# Side-chain changes in a minibinder against NADPH-dependent 7-cyano-7-deazaguanine reductase

The target was NADPH-dependent 7-cyano-7-deazaguanine reductase from an Actinomycetes bacterium.

Target sequence: MLETLENRFQGRDYLVELGAPEFTSICPLTDAPDFGELTIRYVPGEKLFELKSLRDYLTSFRERKILQEEVVNEVLERLVADGAPRFVEVEGEFAARGGMTTRVVASAGELPDSWISD

Starting binder sequence: QISPAELDARIASLIEQVEEAKQAVRRIRRAAKARGGKGKPSPAERAQKKALGQQVWTLQREIRRAIRHADPRQRRELGGLSHEALKQRYALR

Co-folded model of the target and the binder:
């Protein structure tokens, strides 16, 4: 479970952007490491993600045999379950294999109307 | 890899699209408020506002990605700027 902190500024909607530039996991088809960068962007609800816990969680994928698409969606589901953000997006950019790059983007929740300031 | 001038043009274009979408949302809000005391958008207006909000989110992500992948000098210059600071730097008028 991810650790969270209280969001003391619930009266405004704001963006938190988090980067994990050294993400790695294991390709289940080749047993070779996959390398990439994850970017997490969210609009907090009641909770903020505690950064050391989040870093440790993402690092736990290092020995996991998992598809790149599954990584992005599993991380998204964990963020929703543990932090209940108003809106969250996970983007993975993964190193080329066989001349092809992979970018996976998934999101959950609804952007609040106040996110676009007037 | 694109040149600094090409990056500047792309960022300026993306910012313009963000501002156009924000203006469209403001027009919906104003129109709904003018129709009645509760200021309630129609179902079609709610769907349009949702799509515009998603568009803004996507465009701002693309601006940050463009900056992340820029050469080291441009990345240093632009990477710490808020959206409002980027908007001011790339003002079209």
């Amino acid at each position: 479970m991810l650790e969270t902190l209280e969001n003391r500024f619930q009266g405004r909607d704001y963006l938190v952007e988090l980067g994990a530039p050294e993400f790695t996991s294991i390709c289940p088809l080749t047993d070779a490491p996959d390398f990439g960068e994850l970017t997490i962007r969210y609009v907090p609800g009641e909770k903020l993600f505690e950064l050391k816990s989040l870093r440790d969680y993402l690092t736990s994928f290092r020995e996991r045999k998992i598809l790149q698409e599954e990584v992005v969606n599993e991380v998204l589901e964990r963020l929703v379950a543990d932090g209940a953000p108003r809106f969250v997006e996970v983007e993975g950019e993964f190193a080329a294999r066989g001349g092809m790059t992979t970018r996976v983007v998934a999101s959950a929740g609804e952007l609040p109307d106040s996110w676009i300031s007037d | 890899q694109i040149s600094p001038a090409e990056l500047d043009a792309r960022i300026a274009s993306l910012i313009e699209q963000v501002e156009e979408a924000k203006q469209a949302v403001r027009r919906i809000r104003r129109a709904a408020k003018a129709r009645g005391g509760k200021g309630k958008p129609s179902p079609a207006e709610r769907a349009q506002k949702k799509a515009l909000g998603q568009q803004v989110w996507t465009l701002q992500r693309e601006i940050r990605r463009a900056i992340r992948h820029a050469d080291p000098r441009q990345r240093r210059e632009l990477g710490g700027l808020s959206h409002e600071a980027l908007k001011q730097r790339y003002a079209l008028r």

All structures and effects on binding were computed from predictions of the interface, and none was measured.

## 1. Positions 49 and 68

With tryptophan in place of Lys49 and tyrosine in place of Arg68, both in the binder's second helix, predicted binding was impaired. The original residues formed salt bridges with target Asp113 and Glu91, respectively, which neutral aromatic rings cannot do. The variant could not be placed reliably on the target, and the starting design remained the parent.

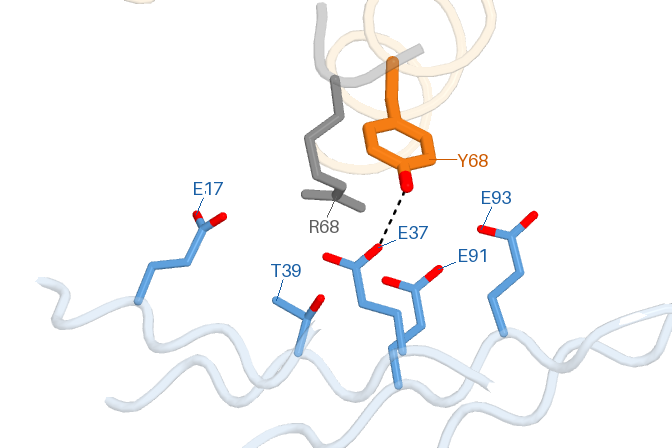
Tyrosine (orange) in place of binder Arg68 (gray), with target residues including Glu91 and Glu93 in blue. Here and below, any dashes link polar atoms that lie close in one sampled model; some don't hold up in repeat predictions, and the text doesn't count them.

## 2. Positions 65 and 83

This design carried phenylalanine in place of Arg65 and tyrosine in place of His83; predicted binding was greatly enhanced, and it became the parent. Arg65, in helix 2, had paired with target Glu93 but lay close to target Arg103. Phenylalanine packed against both, plausibly keeping the fit while removing repulsion. Position 83, in helix 4, made no steady contact before or after, although its contribution was not isolated.

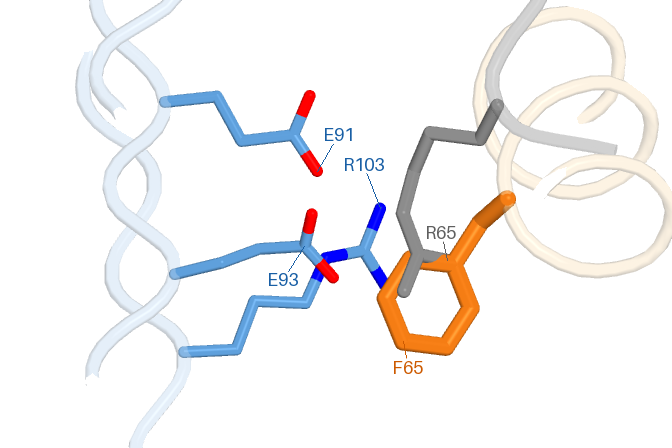
Phenylalanine in place of binder Arg65, with target Glu91, Glu93 and Arg103.

## 3. Positions 26 and 68

A design with tyrosine in place of Arg26 and glutamine in place of Arg68 was expected to bind far less avidly than the parent. In helix 1, position 26 exchanged a salt bridge with target Asp118 for simple packing. Arg68 had bridged target Glu91 and Glu93, whereas glutamine only grazed Glu93. Lost charge pairing probably mattered, and neither change was kept.

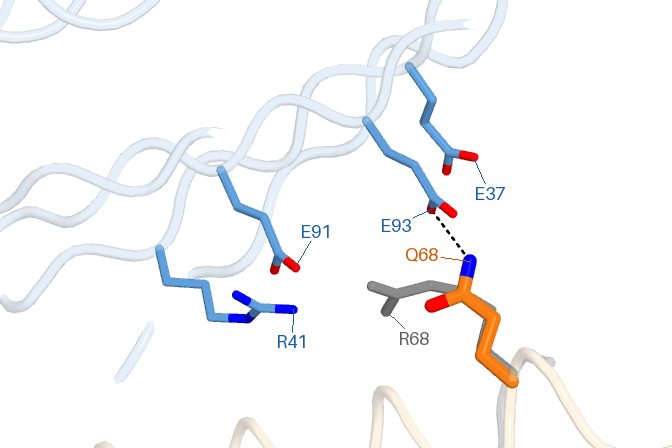
Glutamine in place of binder Arg68, with target Arg41, Glu91 and Glu93.

## 4. Positions 65 and 69

When histidine in place of Phe65 and glutamine in place of His69 were modelled, the complex was destabilized, so the parent stood. Glutamine preserved the hydrogen bond from position 69 to target Glu93. His65 still rested against target Arg103 but no longer against Glu93, suggesting that the smaller, more polar ring covered this patch less well.

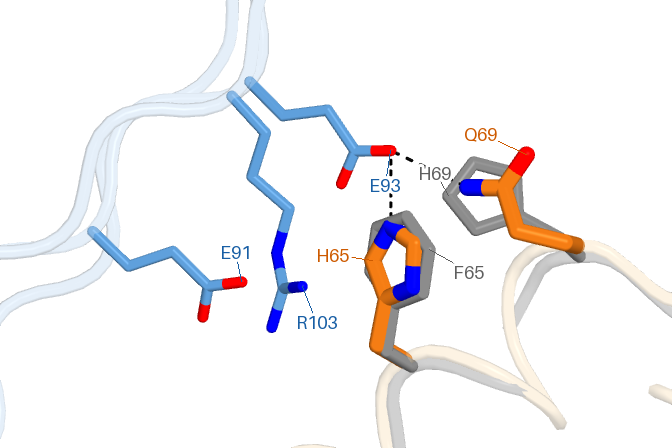
Histidine in place of binder Phe65 and glutamine in place of His69, with target Glu91, Glu93 and Arg103.

## 5. Positions 25 and 29

Set against the parent, a design with alanine in place of Val25 and isoleucine in place of Arg29 was inferior in predicted binding and was dropped. Both positions lie in helix 1, where alanine retained valine's contact with target Ile116. Arg29 had formed a salt bridge and a backbone hydrogen bond with target Asp113, and a hydrogen bond with target Ser117. Isoleucine, lacking a polar side chain, merely brushed Ser117.

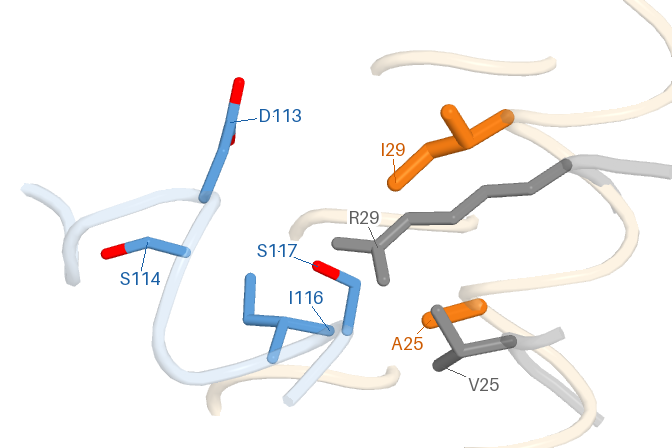
Isoleucine in place of binder Arg29 and alanine in place of Val25, with target Asp113, Ile116 and Ser117.

## 6. Positions 22 and 62

With glutamate in place of Lys22 and valine in place of Glu62, predicted binding was severely impaired, and the parent was retained. Lys22 in helix 1 had paired with target Asp118, and Glu62 in helix 2 with target Arg103. Neither replacement could supply the matching charge, but no dependable binding arrangement emerged to show the consequences.

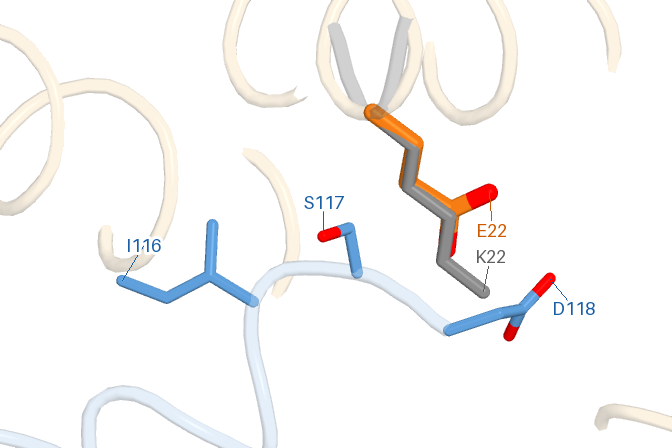
Glutamate in place of binder Lys22, laid onto the parent's pose, with target Ile116, Ser117 and Asp118.

## 7. Positions 14 and 53

This design carried tyrosine in place of Leu14 and lysine in place of Gly53; predicted binding was enhanced, and both changes were carried forward. Gly53, in helix 2, had scarcely reached target Leu111 and Ile116. Lysine packed against both, hydrogen-bonded to the Leu111 backbone and formed salt bridges with target Glu110 and Asp113. Its hydrocarbon stem and charged tip appeared to suit this partly hydrophobic, partly acidic loop. Position 14, in helix 1, had no lasting target contact in either form.

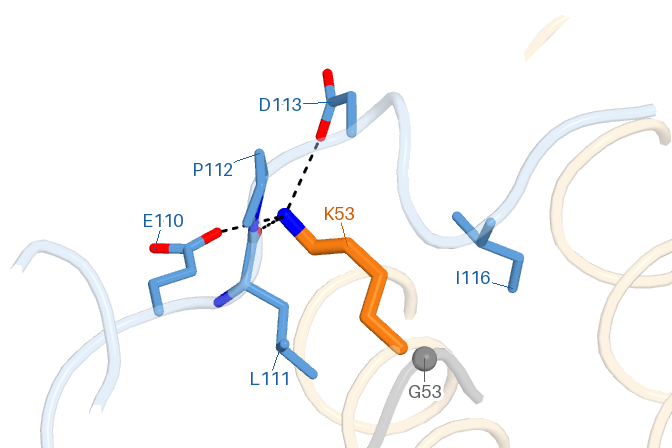
Lysine in place of binder Gly53, with target Glu110, Leu111, Asp113 and Ile116.

## 8. Positions 50 and 62

A design with glutamate in place of Lys50 and histidine in place of Glu62 was expected to bind far less avidly than the parent and was discarded. Lys50, in helix 2, had lain against target Glu110; glutamate put negative charge near that residue and target Asp113. Binder Lys53 also lost its bridge to Glu110, and position 62 its bridge to target Arg103. Either change could have been responsible.

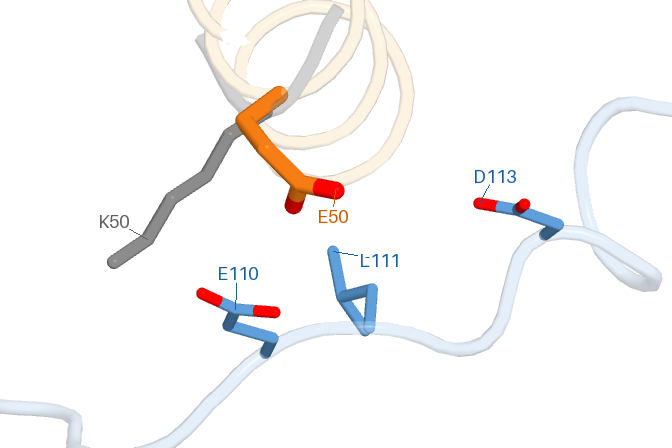
Glutamate in place of binder Lys50, with target Glu110, Leu111 and Asp113.

## 9. Positions 64 and 65

When isoleucine in place of Arg64 and arginine in place of Phe65 were modelled, the complex was strongly destabilized, and neither was kept. Position 64 made no consistent target contact with either side chain. Arg65 again brought positive charge beside target Arg103 and lacked the ring's packing against target Glu93, supporting the interpretation of design 2.

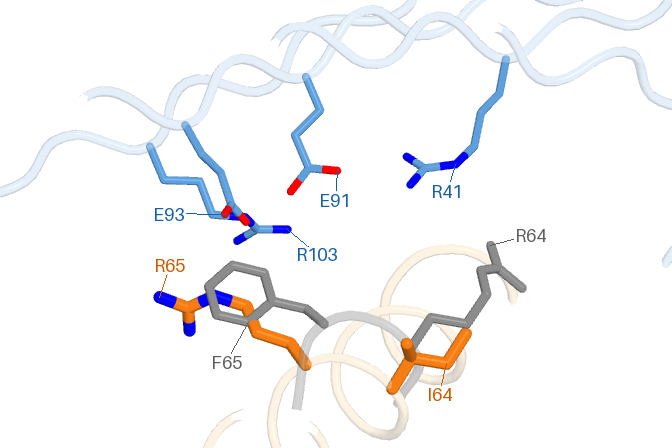
Arginine in place of binder Phe65 and isoleucine in place of Arg64, with target Arg41, Glu93 and Arg103.

## 10. Positions 22 and 53

Compared with the parent, a design with asparagine in place of Lys22 and glutamate in place of Lys53 was far inferior in predicted binding and was set aside. Asn22 packed against target Ile116, which Lys22 had only skimmed. Glu53 also touched Ile116, but gave up lysine's bonds to target Glu110, Leu111 and Asp113. Its negative charge beside Asp113 probably added repulsion.

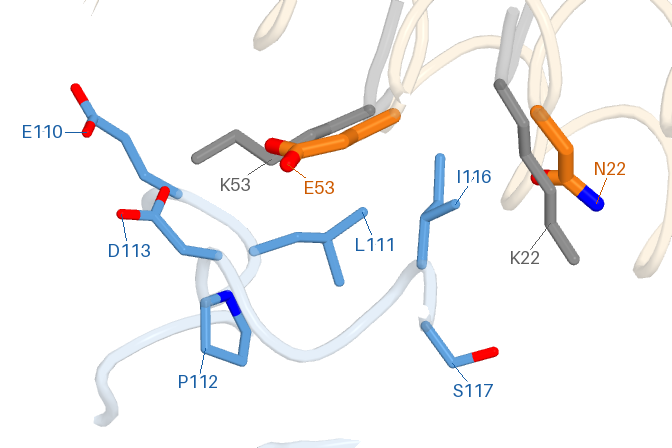
Glutamate in place of binder Lys53 and asparagine in place of Lys22, with target Glu110, Asp113 and Ile116.

## 11. Positions 53 and 62

With arginine in place of Lys53 and aspartate in place of Glu62, predicted binding was greatly impaired, leaving the parent unchanged. Arginine kept the contacts with target Leu111, Asp113 and Ile116, while binder Lys50 took over the bridge to target Glu110. Aspartate still paired with target Arg103. These contacts did not explain so large a loss from changes that conserved charge.

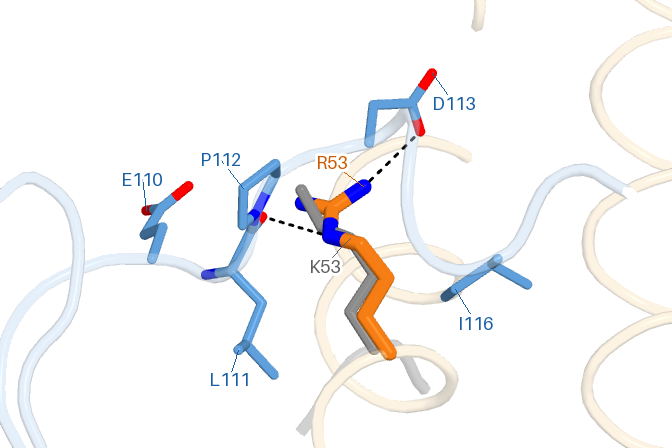
Arginine in place of binder Lys53, with target Glu110, Leu111, Asp113 and Ile116.

## 12. Positions 22 and 54

This design carried tyrosine in place of Lys22 and valine in place of Gln54; predicted binding was sharply diminished, and it was not retained. Tyrosine packed against target Ile116. In helix 2, Gln54 had lightly touched target Phe87, Ser107 and Leu111, of which valine grazed only the last. The cost may have been indirect, since binder Lys49 and Lys53 lost their respective bridges to target Asp113 and Glu110.

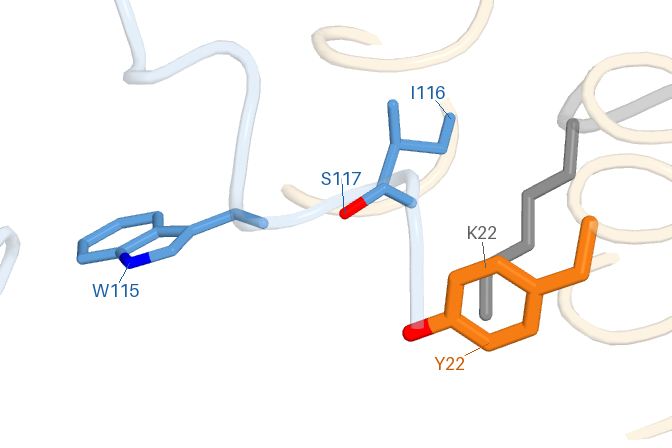
Tyrosine in place of binder Lys22, with target Trp115, Ile116 and Ser117.

## 13. Positions 29 and 54

A design with phenylalanine in place of Arg29 and glutamate in place of Gln54 was expected to bind far less avidly than the parent and was dropped. Both original residues made only glancing contacts in the parent, Arg29 with target Asp113, Ile116 and Asp118. A more negative binder surface may have suited the acidic loop poorly, but the variant's placement was too uncertain to tell.

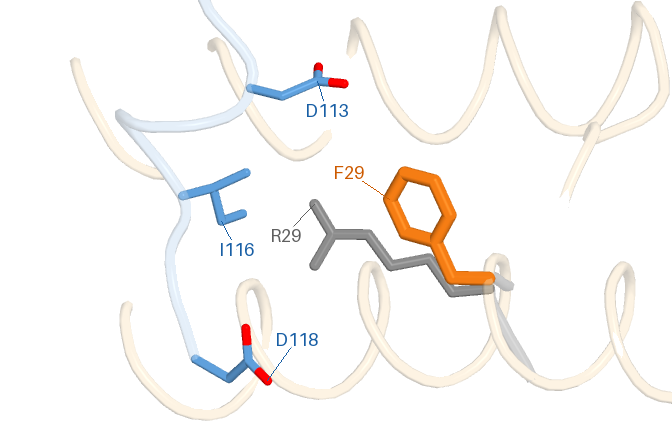
Phenylalanine in place of binder Arg29, laid onto the parent's pose, with target Asp113, Ile116 and Asp118.

## 14. Positions 26 and 65

When tyrosine in place of Arg26 and tryptophan in place of Phe65 were modelled, the stability of the complex was essentially unaffected, and the parent was kept. Position 26 lost contact with target Asp118, while tryptophan packed against target Arg103 and hydrogen-bonded to target Glu93. Unless the effects cancelled, both changes were tolerated, which would point to the loss of Arg68 as the main cost in design 3.

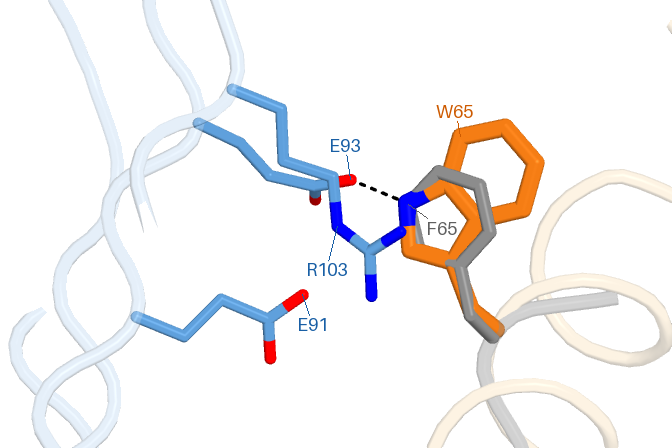
Tryptophan in place of binder Phe65, with target Glu91, Glu93 and Arg103.

## 15. Positions 47 and 50

Set against the parent, a design with glutamine in place of both Ala47 and Lys50 was superior in predicted binding and replaced it. Position 47, in helix 2, had no steady target contact either way, and Gln50 lay against target Glu110 as lysine had. Elsewhere, binder Arg26 gained a hydrogen bond to the target's Ser117 backbone, and binder Arg29 gained a salt bridge and backbone hydrogen bond with target Asp113. These gains may have outweighed the lost pairing of binder Lys53 with Glu110.

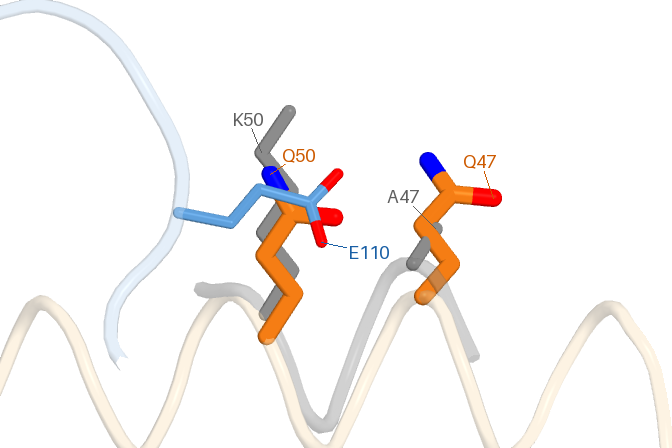
Glutamine in place of binder Lys50 and Ala47, with target Glu110.

## 16. Positions 42 and 50

With threonine in place of Ser42 and lysine in place of Gln50, predicted binding was impaired, and neither change was adopted. Position 42, in a binder loop, made no persistent target contact, and position 50 still packed against target Glu110. Binder Lys53 regained its bridge to Glu110, but helix 1 lost interactions with target Asp113, Ile116 and Ser117. This partial reversal of design 15 suggested that Gln50 had contributed there.

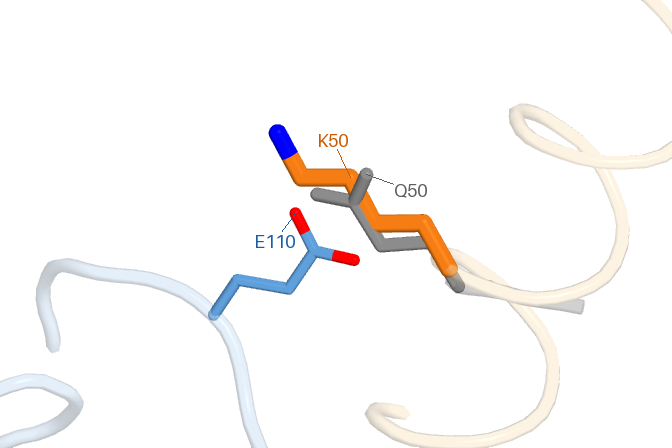
Lysine in place of binder Gln50, with target Glu110.

## The final design and the target's preferences

Design 15 was the best overall, with a confidently modelled interface and far better predicted binding than the start. It carried Tyr14, Gln47, Gln50, Lys53, Phe65 and Tyr83.

Final binder sequence: QISPAELDARIASYIEQVEEAKQAVRRIRRAAKARGGKGKPSPAERQQKQALKQQVWTLQREIRFAIRHADPRQRRELGGLSYEALKQRYALR

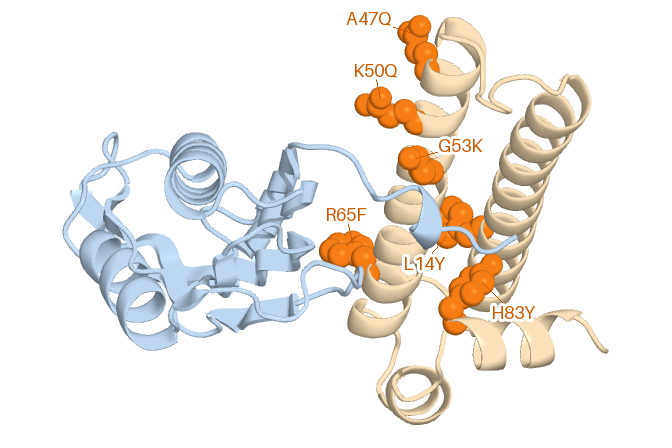
The final complex, with the target pale blue, the binder pale orange and side chains that differ from the start as orange spheres.

The predictions favored a binder whose second helix matched the mixed charges of the target's strands. Binder Trp57 packed among target Leu15, Arg41, Phe87, Glu89, Leu111 and Trp115, and binder Arg61 paired with Glu89, although neither was varied. The preferred binder neighbors were glutamate at 62 for target Arg103, a large neutral aromatic at 65 over target Glu93 and Arg103, and arginine at 68 for target Glu91 and Glu93.

Along the target's acidic C-terminal stretch, the predictions favored binder lysines at 49 and 53, arginine at 29 and neutral glutamine at 50, with binder Lys22, Val25 and Val56 packed around target Ile116. They disfavored designs with acidic residues at binder positions 22, 50, 53 or 54, arginine or histidine at 65, or any tested replacement of Arg29, Gln54, Glu62 or Arg68. Because the changes were always made in pairs, each single-position preference remained an inference.